The target is an N-acetyltransferase from Pelagicoccus; the sequence shown may be one domain of it. The binder is an antibody Fv, a heavy chain (H:) paired with a light chain (L:), and each chain is numbered sequentially from its first residue.

Target sequence: MNNSPVPVLHDAAACKFYTDDGAYLLYSRESDILRIEHVFVPDHLRGQSLAAHLVKQAVAYSDSIGTKVRPICSYAKAFLERSPELHKSIVAPSPPGTPQSDFAGQT

Starting binder: VH: QVQLVESGGGVVQPGRSLRLSCAASGFTFSSYGMHWVRQTTGKGLEWVAIIFIKGSVKYYADSVKGRLTISRDNSKNTLYLQMNSLRVEDTALYYCARARTKRRSYGDAFDIWGQGTMVTVSS VL: DIQMTQSPSTLSASVGDRVTITCRASQSVYKLLAWYQQKPGKAPNLLIYKASTLQSGVPSRFSGSGSGTEFTLTISSLQPDDFATYYCQQGDGYSTFGQGTRVEIK

Co-folded model of the target and the binder:
Amino acid sequence: MNNSPVPVLHDAAACKFYTDDGAYLLYSRESDILRIEHVFVPDHLRGQSLAAHLVKQAVAYSDSIGTKVRPICSYAKAFLERSPELHKSIVAPSPPGTPQSDFAGQT
Amino acid sequence: QVQLVESGGGVVQPGRSLRLSCAASGFTFSSYGMHWVRQTTGKGLEWVAIIFIKGSVKYYADSVKGRLTISRDNSKNTLYLQMNSLRVEDTALYYCARARTKRRSYGDAFDIWGQGTMVTVSS
Amino acid sequence: DIQMTQSPSTLSASVGDRVTITCRASQSVYKLLAWYQQKPGKAPNLLIYKASTLQSGVPSRFSGSGSGTEFTLTISSLQPDDFATYYCQQGDGYSTFGQGTRVEIK
């Protein structure tokens, strides 16, 4: 494991955060909401907190542009649920009768 | 003209090795991620491997891990696939393909393909 | 692995018909979906990427739609040049392809 954070780069035109090693996060804009749509981390890079780093960068960007984050992908949902320090930056949980788009892990 | 040309296919026995080459021309090879994709009548198209613009970053399909190795030589505009411990199920037409985007982010589709080189693994 | 399932496997159509091919992913791929056309003895040709963006040089009778798990390729008025096999592909690092849909002359 290297001793430095892997640099996360941002391609705003492609709505993507990424690393040179092939990890990435894709998002979209819906009015004042930044939707975290997809996170991919190559298998051998898992366990290095890379997906968490990508989500944190997306949340920081969302804060900087005055939006709230809606986690769509299952990793982002789980990570943000266990990260109470970031709850101010995400949309509140949906009320009963939740629209399909709010929870990727529906049964 | 933008072109990819594969070579090095042939007929080999199981357990043997082959090295495929893909010569690129008409574009800045070093700016693109490159892939190998293979095709059989029974399974259709199957992705095999990717190599990033820096040749040290590579990923493989589970079916070929540990046996096939993708590499590139940017100074020769050439992509390679070293195929070891070949199995009958590796019999296929092998294409090289260029990732569409030339940014450091990864290709989401393949916009340029070669015509393929045939690999037949049989006794 | 993300499984990509196309339907139908074979489709018979006449020149001028509207043709629709469906691709379903086993889990969400967002809009990371491409469509290819392949004729016998030739390499695949990219038609559409990011679910709905036409590749340069592809006729406007081709269109793509969908996101998440359900995607559609539509040919609005089939031409003689369009009889071919079509593949969907979820696309990047660990790509997978659908099994293909052959469009034949009725």

None of these binders was made or tested in a laboratory; the structures are computed, and every effect on binding is a prediction.

## H:F52L + L:L32F

This design changes both chains of the starting binder. H:F52, in CDR-H2, packs against the target's G22, at a strand. L:L32, in CDR-L1, packs against the target's Y24 and L26, on neighboring strand positions. The mutations trade an aromatic ring for a branched aliphatic chain on one side, and do the reverse on the other.

The design is inferior by the score, so the starting binder remains the best design so far. The model settles on no dependable placement for either new side chain. Phenylalanine is bulkier than leucine and may crowd the space at L:32, but this pair cannot show which mutation does the harm.

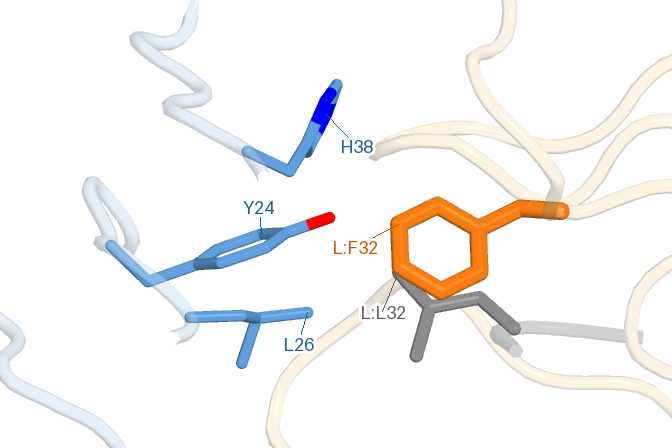
L:L32F in close-up, with the old side chain in gray, the new one in orange and the target's Y24, L26 and H38 in blue. In every panel, a dashed line is a polar contact in that particular model; the discussion ignores those that don't recur across predictions.

## H:G55P + H:G107E

Both mutations replace glycines that have no lasting contact with the target. H:G55 is in CDR-H2 and H:G107 in CDR-H3. Proline stiffens the backbone, while glutamate brings a negative charge.

The pair is predicted to improve binding, and it becomes the best design so far. H:E107 now forms a salt bridge with the target's K16 and packs on Y24, whereas H:P55 still has no lasting contact. Opposite charges meeting at K16 are a likely source of the gain, though a contribution from the proline cannot be excluded because the two were never separated.

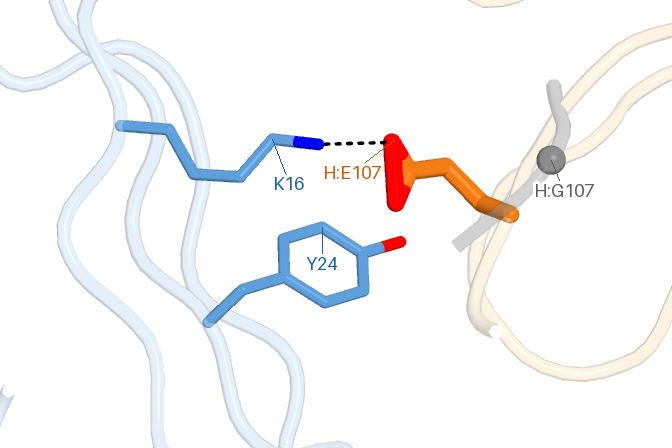
H:G107E with the target's K16 and Y24, the old binder laid onto the new pose.

## L:Y30N

L:Y30, in CDR-L1, packs on three of the target's strand residues: L26, E37 and H38. The mutation puts a short, polar amide in place of the large aromatic ring.

This design is predicted to bind much more weakly, and L:Y30 is kept. The variant's interface cannot be read reliably, so its new contacts are unknown. A plausible reason is that asparagine is too small and too polar to replace the broad surface that tyrosine offers to L26 and its neighbors.

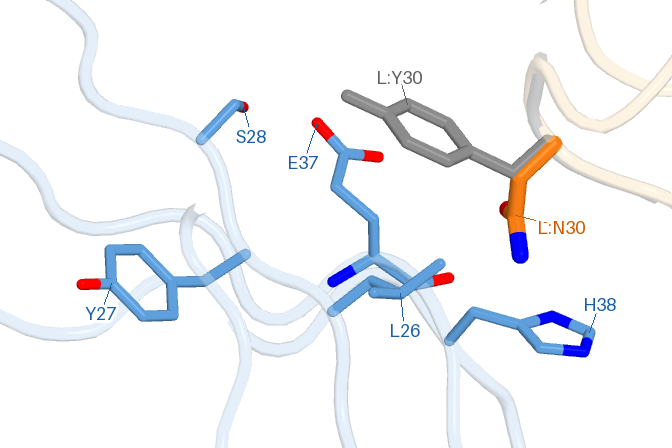
L:Y30N laid onto the earlier design's pose, with the target's L26, Y27, S28, E37 and H38.

## H:Y106R + L:Y30L

Here a CDR-H3 mutation joins one in CDR-L1. In the best design so far, H:Y106 only grazes the target's Y18 and Y24, while L:Y30 packs on L26, E37 and H38. Arginine introduces a positive charge; leucine keeps a nonpolar character but has no ring.

The design is far inferior by the score, and neither mutation is carried forward. No trustworthy contacts emerge for the new residues. Both changes remove an aromatic side chain, which may matter, but the loss cannot be divided between them.

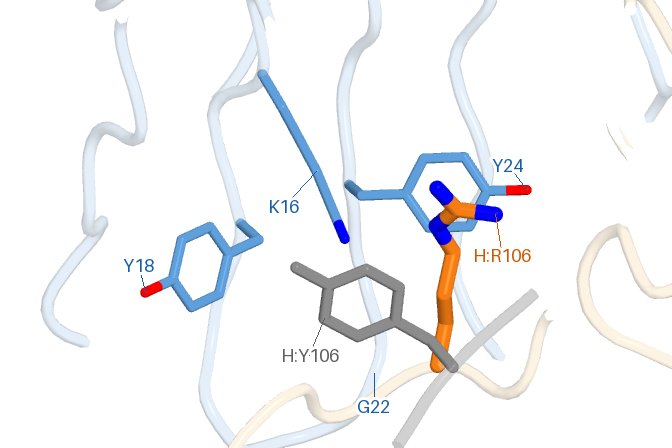
H:Y106R with the target's K16, Y18, G22 and Y24.

## L:Y30P

The mutation returns to L:Y30 and its packing on the target's L26, E37 and H38. Proline is compact and nonpolar, and it restricts the backbone of the CDR-L1 loop.

The change is predicted to impair binding severely, so tyrosine stays. The model does not fix the variant's position well enough to list contacts. Proline probably covers too little of the surface that the tyrosine ring reaches, and its rigidity may also disturb the loop.

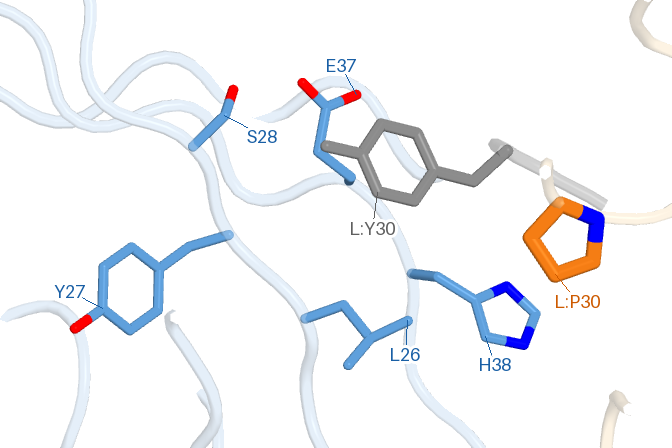
L:Y30P with the target's L26, Y27, S28, E37 and H38.

## H:V57N

H:V57 sits in CDR-H2 and packs on the target's D21, a loop residue. Asparagine is close to valine in size but carries a polar amide instead of a purely nonpolar surface.

By the score this design is far inferior, and the best design so far is unchanged. Where the amide would settle is unclear. Since the two side chains are similar in bulk, the change in polarity is the likelier problem, even though the neighboring aspartate might seem to invite a polar partner.

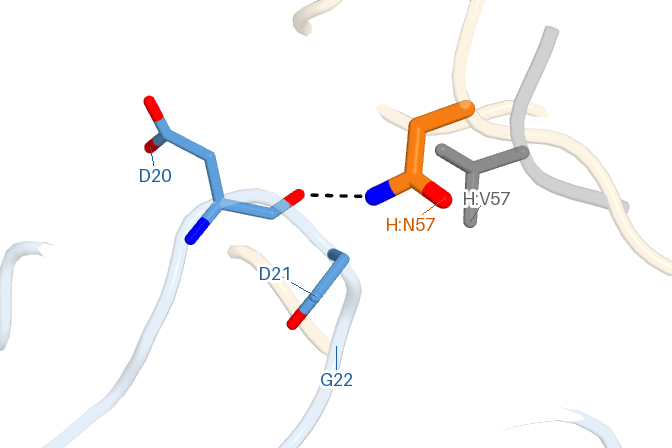
H:V57N with the target's D20, D21 and G22.

## H:V57L

At the same CDR-H2 position, valine's packing on the target's D21 is now put to a different test. Leucine preserves the nonpolar character and adds a little length.

The mutation is predicted to diminish binding by a wide margin and is not kept. Again the modelled interface is too uncertain to assign contacts. Polarity hardly changes here, so the extra size is the natural suspect: the space beside D21 may be tight.

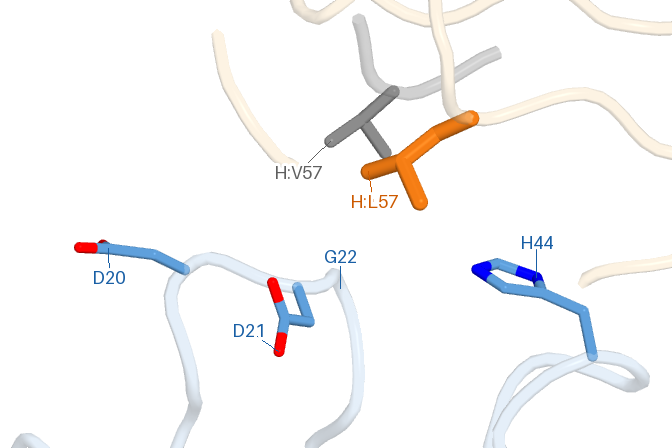
H:V57L with the target's D20, D21, G22 and H44.

## H:F52L

This is the heavy-chain half of the first design, now tested by itself. H:F52 packs on the target's G22 from CDR-H2, and leucine offers a smaller nonpolar side chain without the ring.

The score barely moves: predicted binding is about the same, and phenylalanine is retained. H:L52 makes only light contact with the target's D20, D21 and G22. Because leucine is still nonpolar, it may preserve enough of the original character to offset its thinner contact.

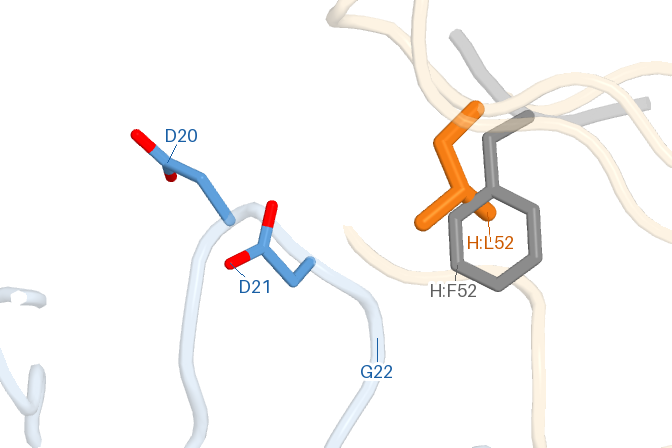
H:F52L with the target's D20, D21 and G22.

## L:Y30H

L:Y30 still covers the target's L26, E37 and H38. Histidine keeps an aromatic ring, but a smaller and more polar one, and it lacks tyrosine's hydroxyl.

The design is predicted to bind far more weakly, and the mutation is dropped. No firm placement is available for the new ring. The result suggests that having some aromatic ring is not sufficient here; tyrosine's greater size is probably part of what counts.

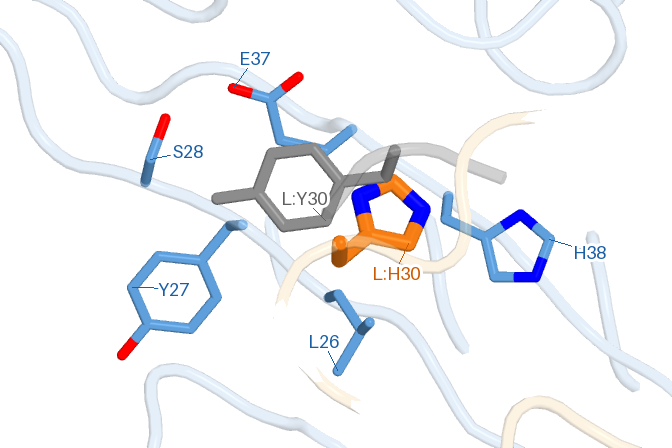
L:Y30H with the target's L26, Y27, S28, E37 and H38.

## L:L32F

The light-chain half of the first design is now examined alone. L:L32, in CDR-L1, packs on the target's Y24 and L26. Phenylalanine is also nonpolar, but its ring is larger and flat.

Predicted binding falls sharply, and leucine remains. The model leaves the ring's contacts unresolved. Both residues are nonpolar, so bulk and shape are the likely difficulty: a side chain suited to Y24 and L26 need not be replaceable by a larger one.

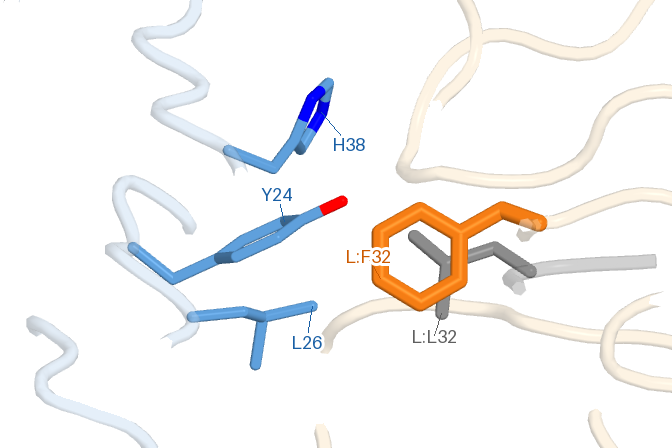
L:L32F on its own, with the target's Y24, L26 and H38.

## H:V57F + L:G93W

H:V57 packs on the target's D21 from CDR-H2. L:G93, in CDR-L3, hydrogen-bonds through its own backbone to the target's Y24. The mutations place a large aromatic side chain at each position.

The pair is far inferior by the score, so both original residues stay. Neither aromatic residue can be placed with assurance. Added bulk is a reasonable explanation, whether it crowds D21 or disturbs the L:93 backbone, but the share of each mutation is unknown.

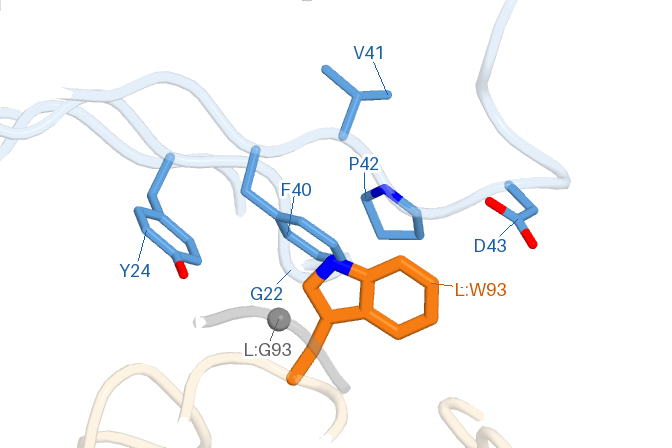
L:G93W laid onto the earlier design's pose, with the target's G22, Y24, F40, V41, P42 and D43.

## L:L32S

Leucine at L:32 packs on the target's Y24 and L26. This mutation goes in the opposite direction from phenylalanine: serine is small and polar.

It is predicted to weaken binding strongly, and L:L32 is kept once more. The contacts of the serine remain undetermined. Losing nonpolar surface opposite L26 is the probable cost, since a short hydroxyl-bearing side chain cannot supply what leucine does.

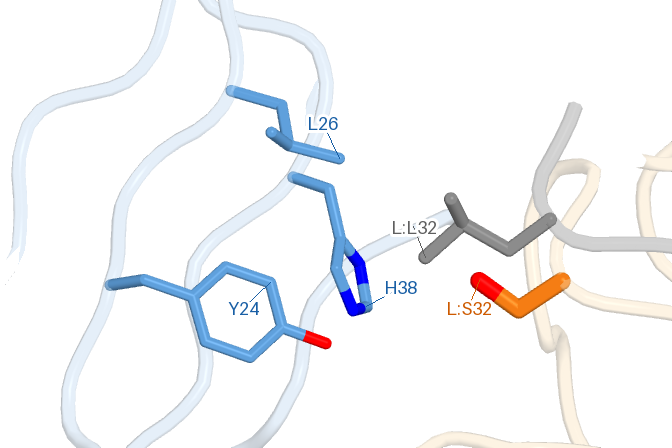
L:L32S with the target's Y24, L26 and H38.

## L:G91L

L:G91 is in CDR-L3, where it has only a faint contact with the target's Y24. Leucine adds a nonpolar side chain to a residue that had none.

The design is superior by the score and becomes the best design so far. Yet L:L91 touches Y24 as lightly as the glycine did. The listed contacts therefore do not explain the predicted gain, and its cause is best left open.

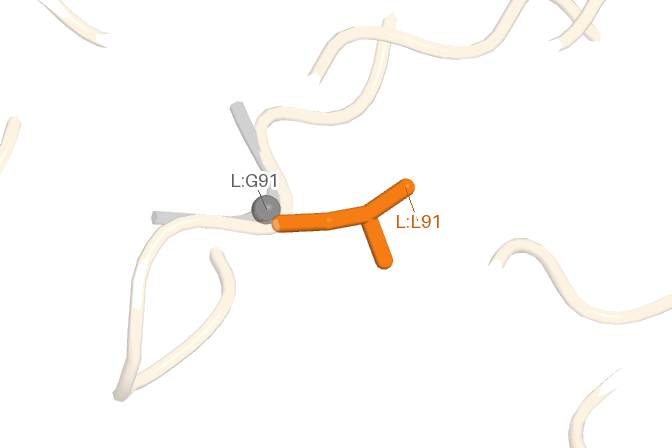
L:G91L, with no target residue close enough to be drawn.

## L:S28L + L:Y30G

Two CDR-L1 positions change together. L:S28 grazes the target's H38, and L:Y30 packs on L26, E37 and H38. The first mutation adds nonpolar bulk, while the second removes a whole side chain.

Binding is predicted to be greatly diminished, and the pair is set aside. The binder shifts in the model, and neither new residue holds a lasting contact. In CDR-H3, H:R104 now packs on the target's Y18, H:S105 packs on D20 and H:Y106 hydrogen-bonds to D11, but H:Y106 gives up its packing on G22 and Y24. Loss of the tyrosine's surface probably contributes, though the pair does not isolate it.

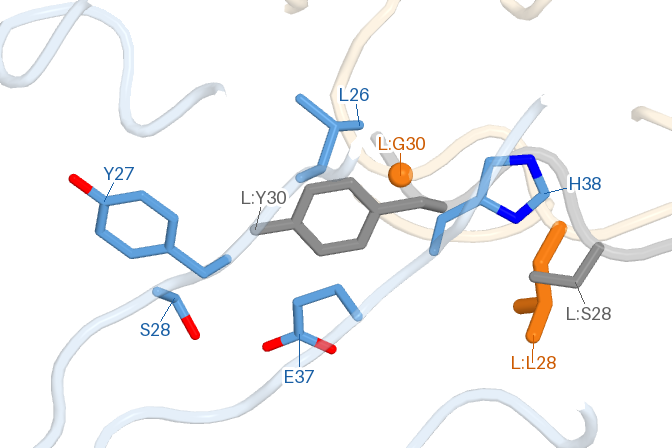
L:S28L and L:Y30G with the target's L26, Y27, S28, E37 and H38.

## L:Y30I

L:Y30, packing on the target's L26, E37 and H38, is replaced by isoleucine. This residue is nonpolar and fairly bulky, but it has neither a ring nor a hydroxyl.

The mutation is predicted to impair binding badly, and it is not carried forward. The new side chain has no well-defined place in the model. A nonpolar character alone seems insufficient to stand in for tyrosine's wide ring.

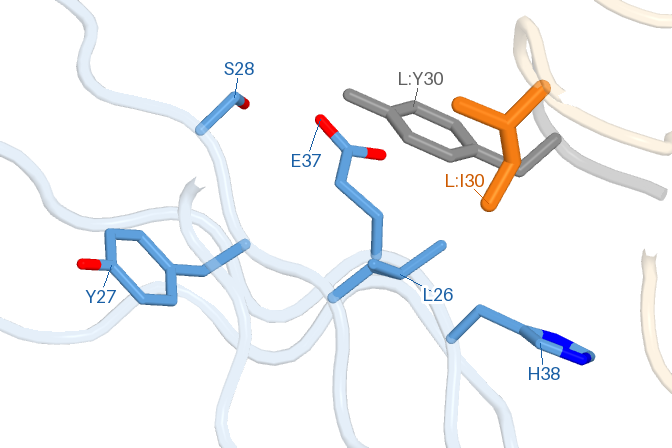
L:Y30I with the target's L26, Y27, S28, E37 and H38.

## H:Y106F

In the best design so far, H:Y106 of CDR-H3 packs on the target's G22 and Y24. Phenylalanine keeps the aromatic ring and removes only the hydroxyl.

This design is predicted to bind more tightly and replaces the previous best. H:F106 holds its packing on G22 and Y24 and adds F40, another strand residue. A less polar ring is likely to suit these largely nonpolar and aromatic surroundings.

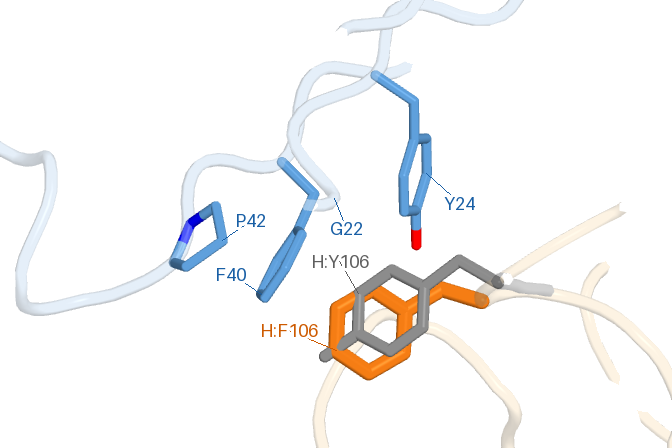
H:Y106F with the target's G22, Y24, F40 and P42.

## H:F52M

H:F52 still packs on the target's G22. Methionine is nonpolar too, but its side chain is flexible and unbranched rather than a flat ring.

The design is inferior by the score, and phenylalanine stays. H:M52 also packs on G22, so the contacts alone do not account for the predicted loss. Methionine's flexibility may carry a cost, but nothing here demonstrates it.

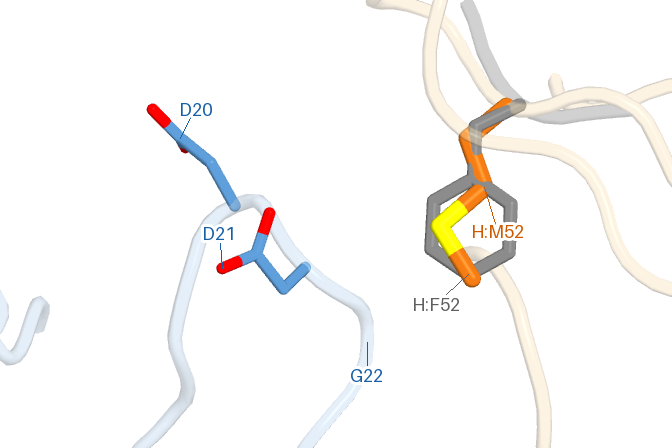
H:F52M with the target's D20, D21 and G22.

## L:K31Y

L:K31, in CDR-L1, has no lasting contact with the target. Tyrosine exchanges its positive charge for an aromatic ring beside the important neighbors L:Y30 and L:L32.

The mutation is predicted to diminish binding, so lysine is retained. L:Y31 gains only a slight touch on the target's L26. Meanwhile, H:R104 comes close to the target's K16, and the repulsion of two positive charges may contribute to the loss.

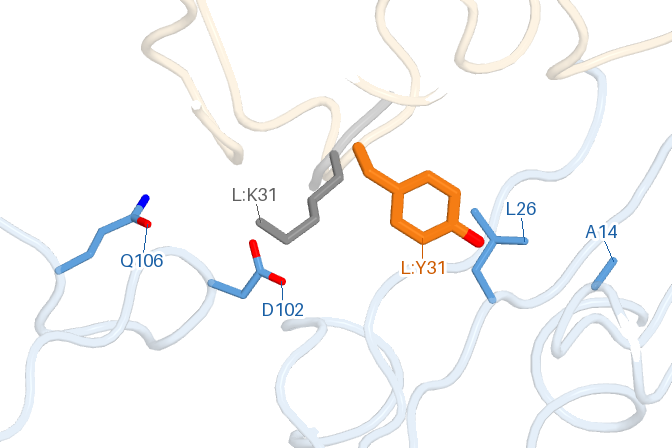
L:K31Y with the target's A14, L26, D102 and Q106.

## The best design overall

The best design overall is the one that gained H:Y106F. It carries H:G55P, H:G107E, L:G91L and H:Y106F, and is far superior to the starting binder by the score.

Final binder: VH: QVQLVESGGGVVQPGRSLRLSCAASGFTFSSYGMHWVRQTTGKGLEWVAIIFIKPSVKYYADSVKGRLTISRDNSKNTLYLQMNSLRVEDTALYYCARARTKRRSFEDAFDIWGQGTMVTVSS VL: DIQMTQSPSTLSASVGDRVTITCRASQSVYKLLAWYQQKPGKAPNLLIYKASTLQSGVPSRFSGSGSGTEFTLTISSLQPDDFATYYCQQLDGYSTFGQGTRVEIK

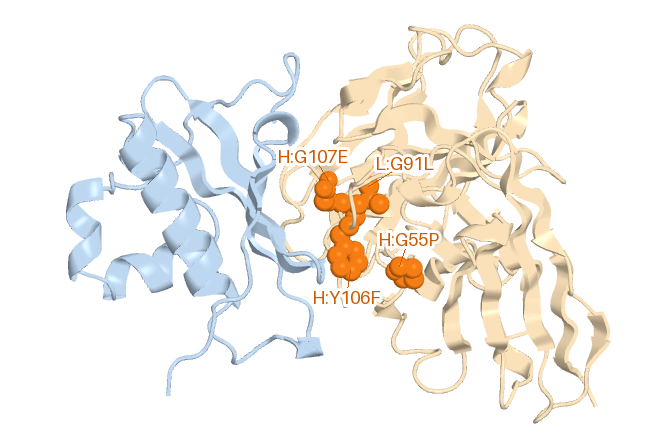
The whole final complex, with the target in pale blue, the binder in pale orange and the side chains that differ from the start as orange spheres.

## What this target wants from a binder

The predictions favor an interface with a nonpolar and aromatic center and polar contacts around it. L:30 wants tyrosine against the target's L26, E37 and H38. Asparagine, proline, histidine and isoleucine each fail there alone; leucine and glycine also appear only in losing pairs. L:32 wants leucine against Y24 and L26, since both a larger ring and a small polar residue are predicted to cost much.

H:57 favors valine beside D21. Avoid asparagine and leucine; phenylalanine is doubtful, having been tried only in a pair. H:52 favors phenylalanine on G22, tolerates leucine and does less well with methionine. At H:106, phenylalanine outranks tyrosine, with packing on G22, Y24 and F40.

Charge has its place at the edge. Glutamate at H:107 pairs with the target's K16, although its benefit was seen only alongside H:G55P. H:R104 forms a salt bridge with D11 in the final model, and a positive charge drawn toward K16 is best avoided. Leucine at L:91 is favored without a clear reason, and lysine at L:31 is preferred to tyrosine.

Some contacts were never tested by mutation but look worth keeping: H:Y59 on D21, P42 and H44; L:D92 hydrogen-bonded to Y24 and H38; and L:Y94 on F40 and D43. Glycine at L:93, whose backbone bonds to Y24, is also a sensible choice to keep, though tryptophan there was tried only with a second mutation.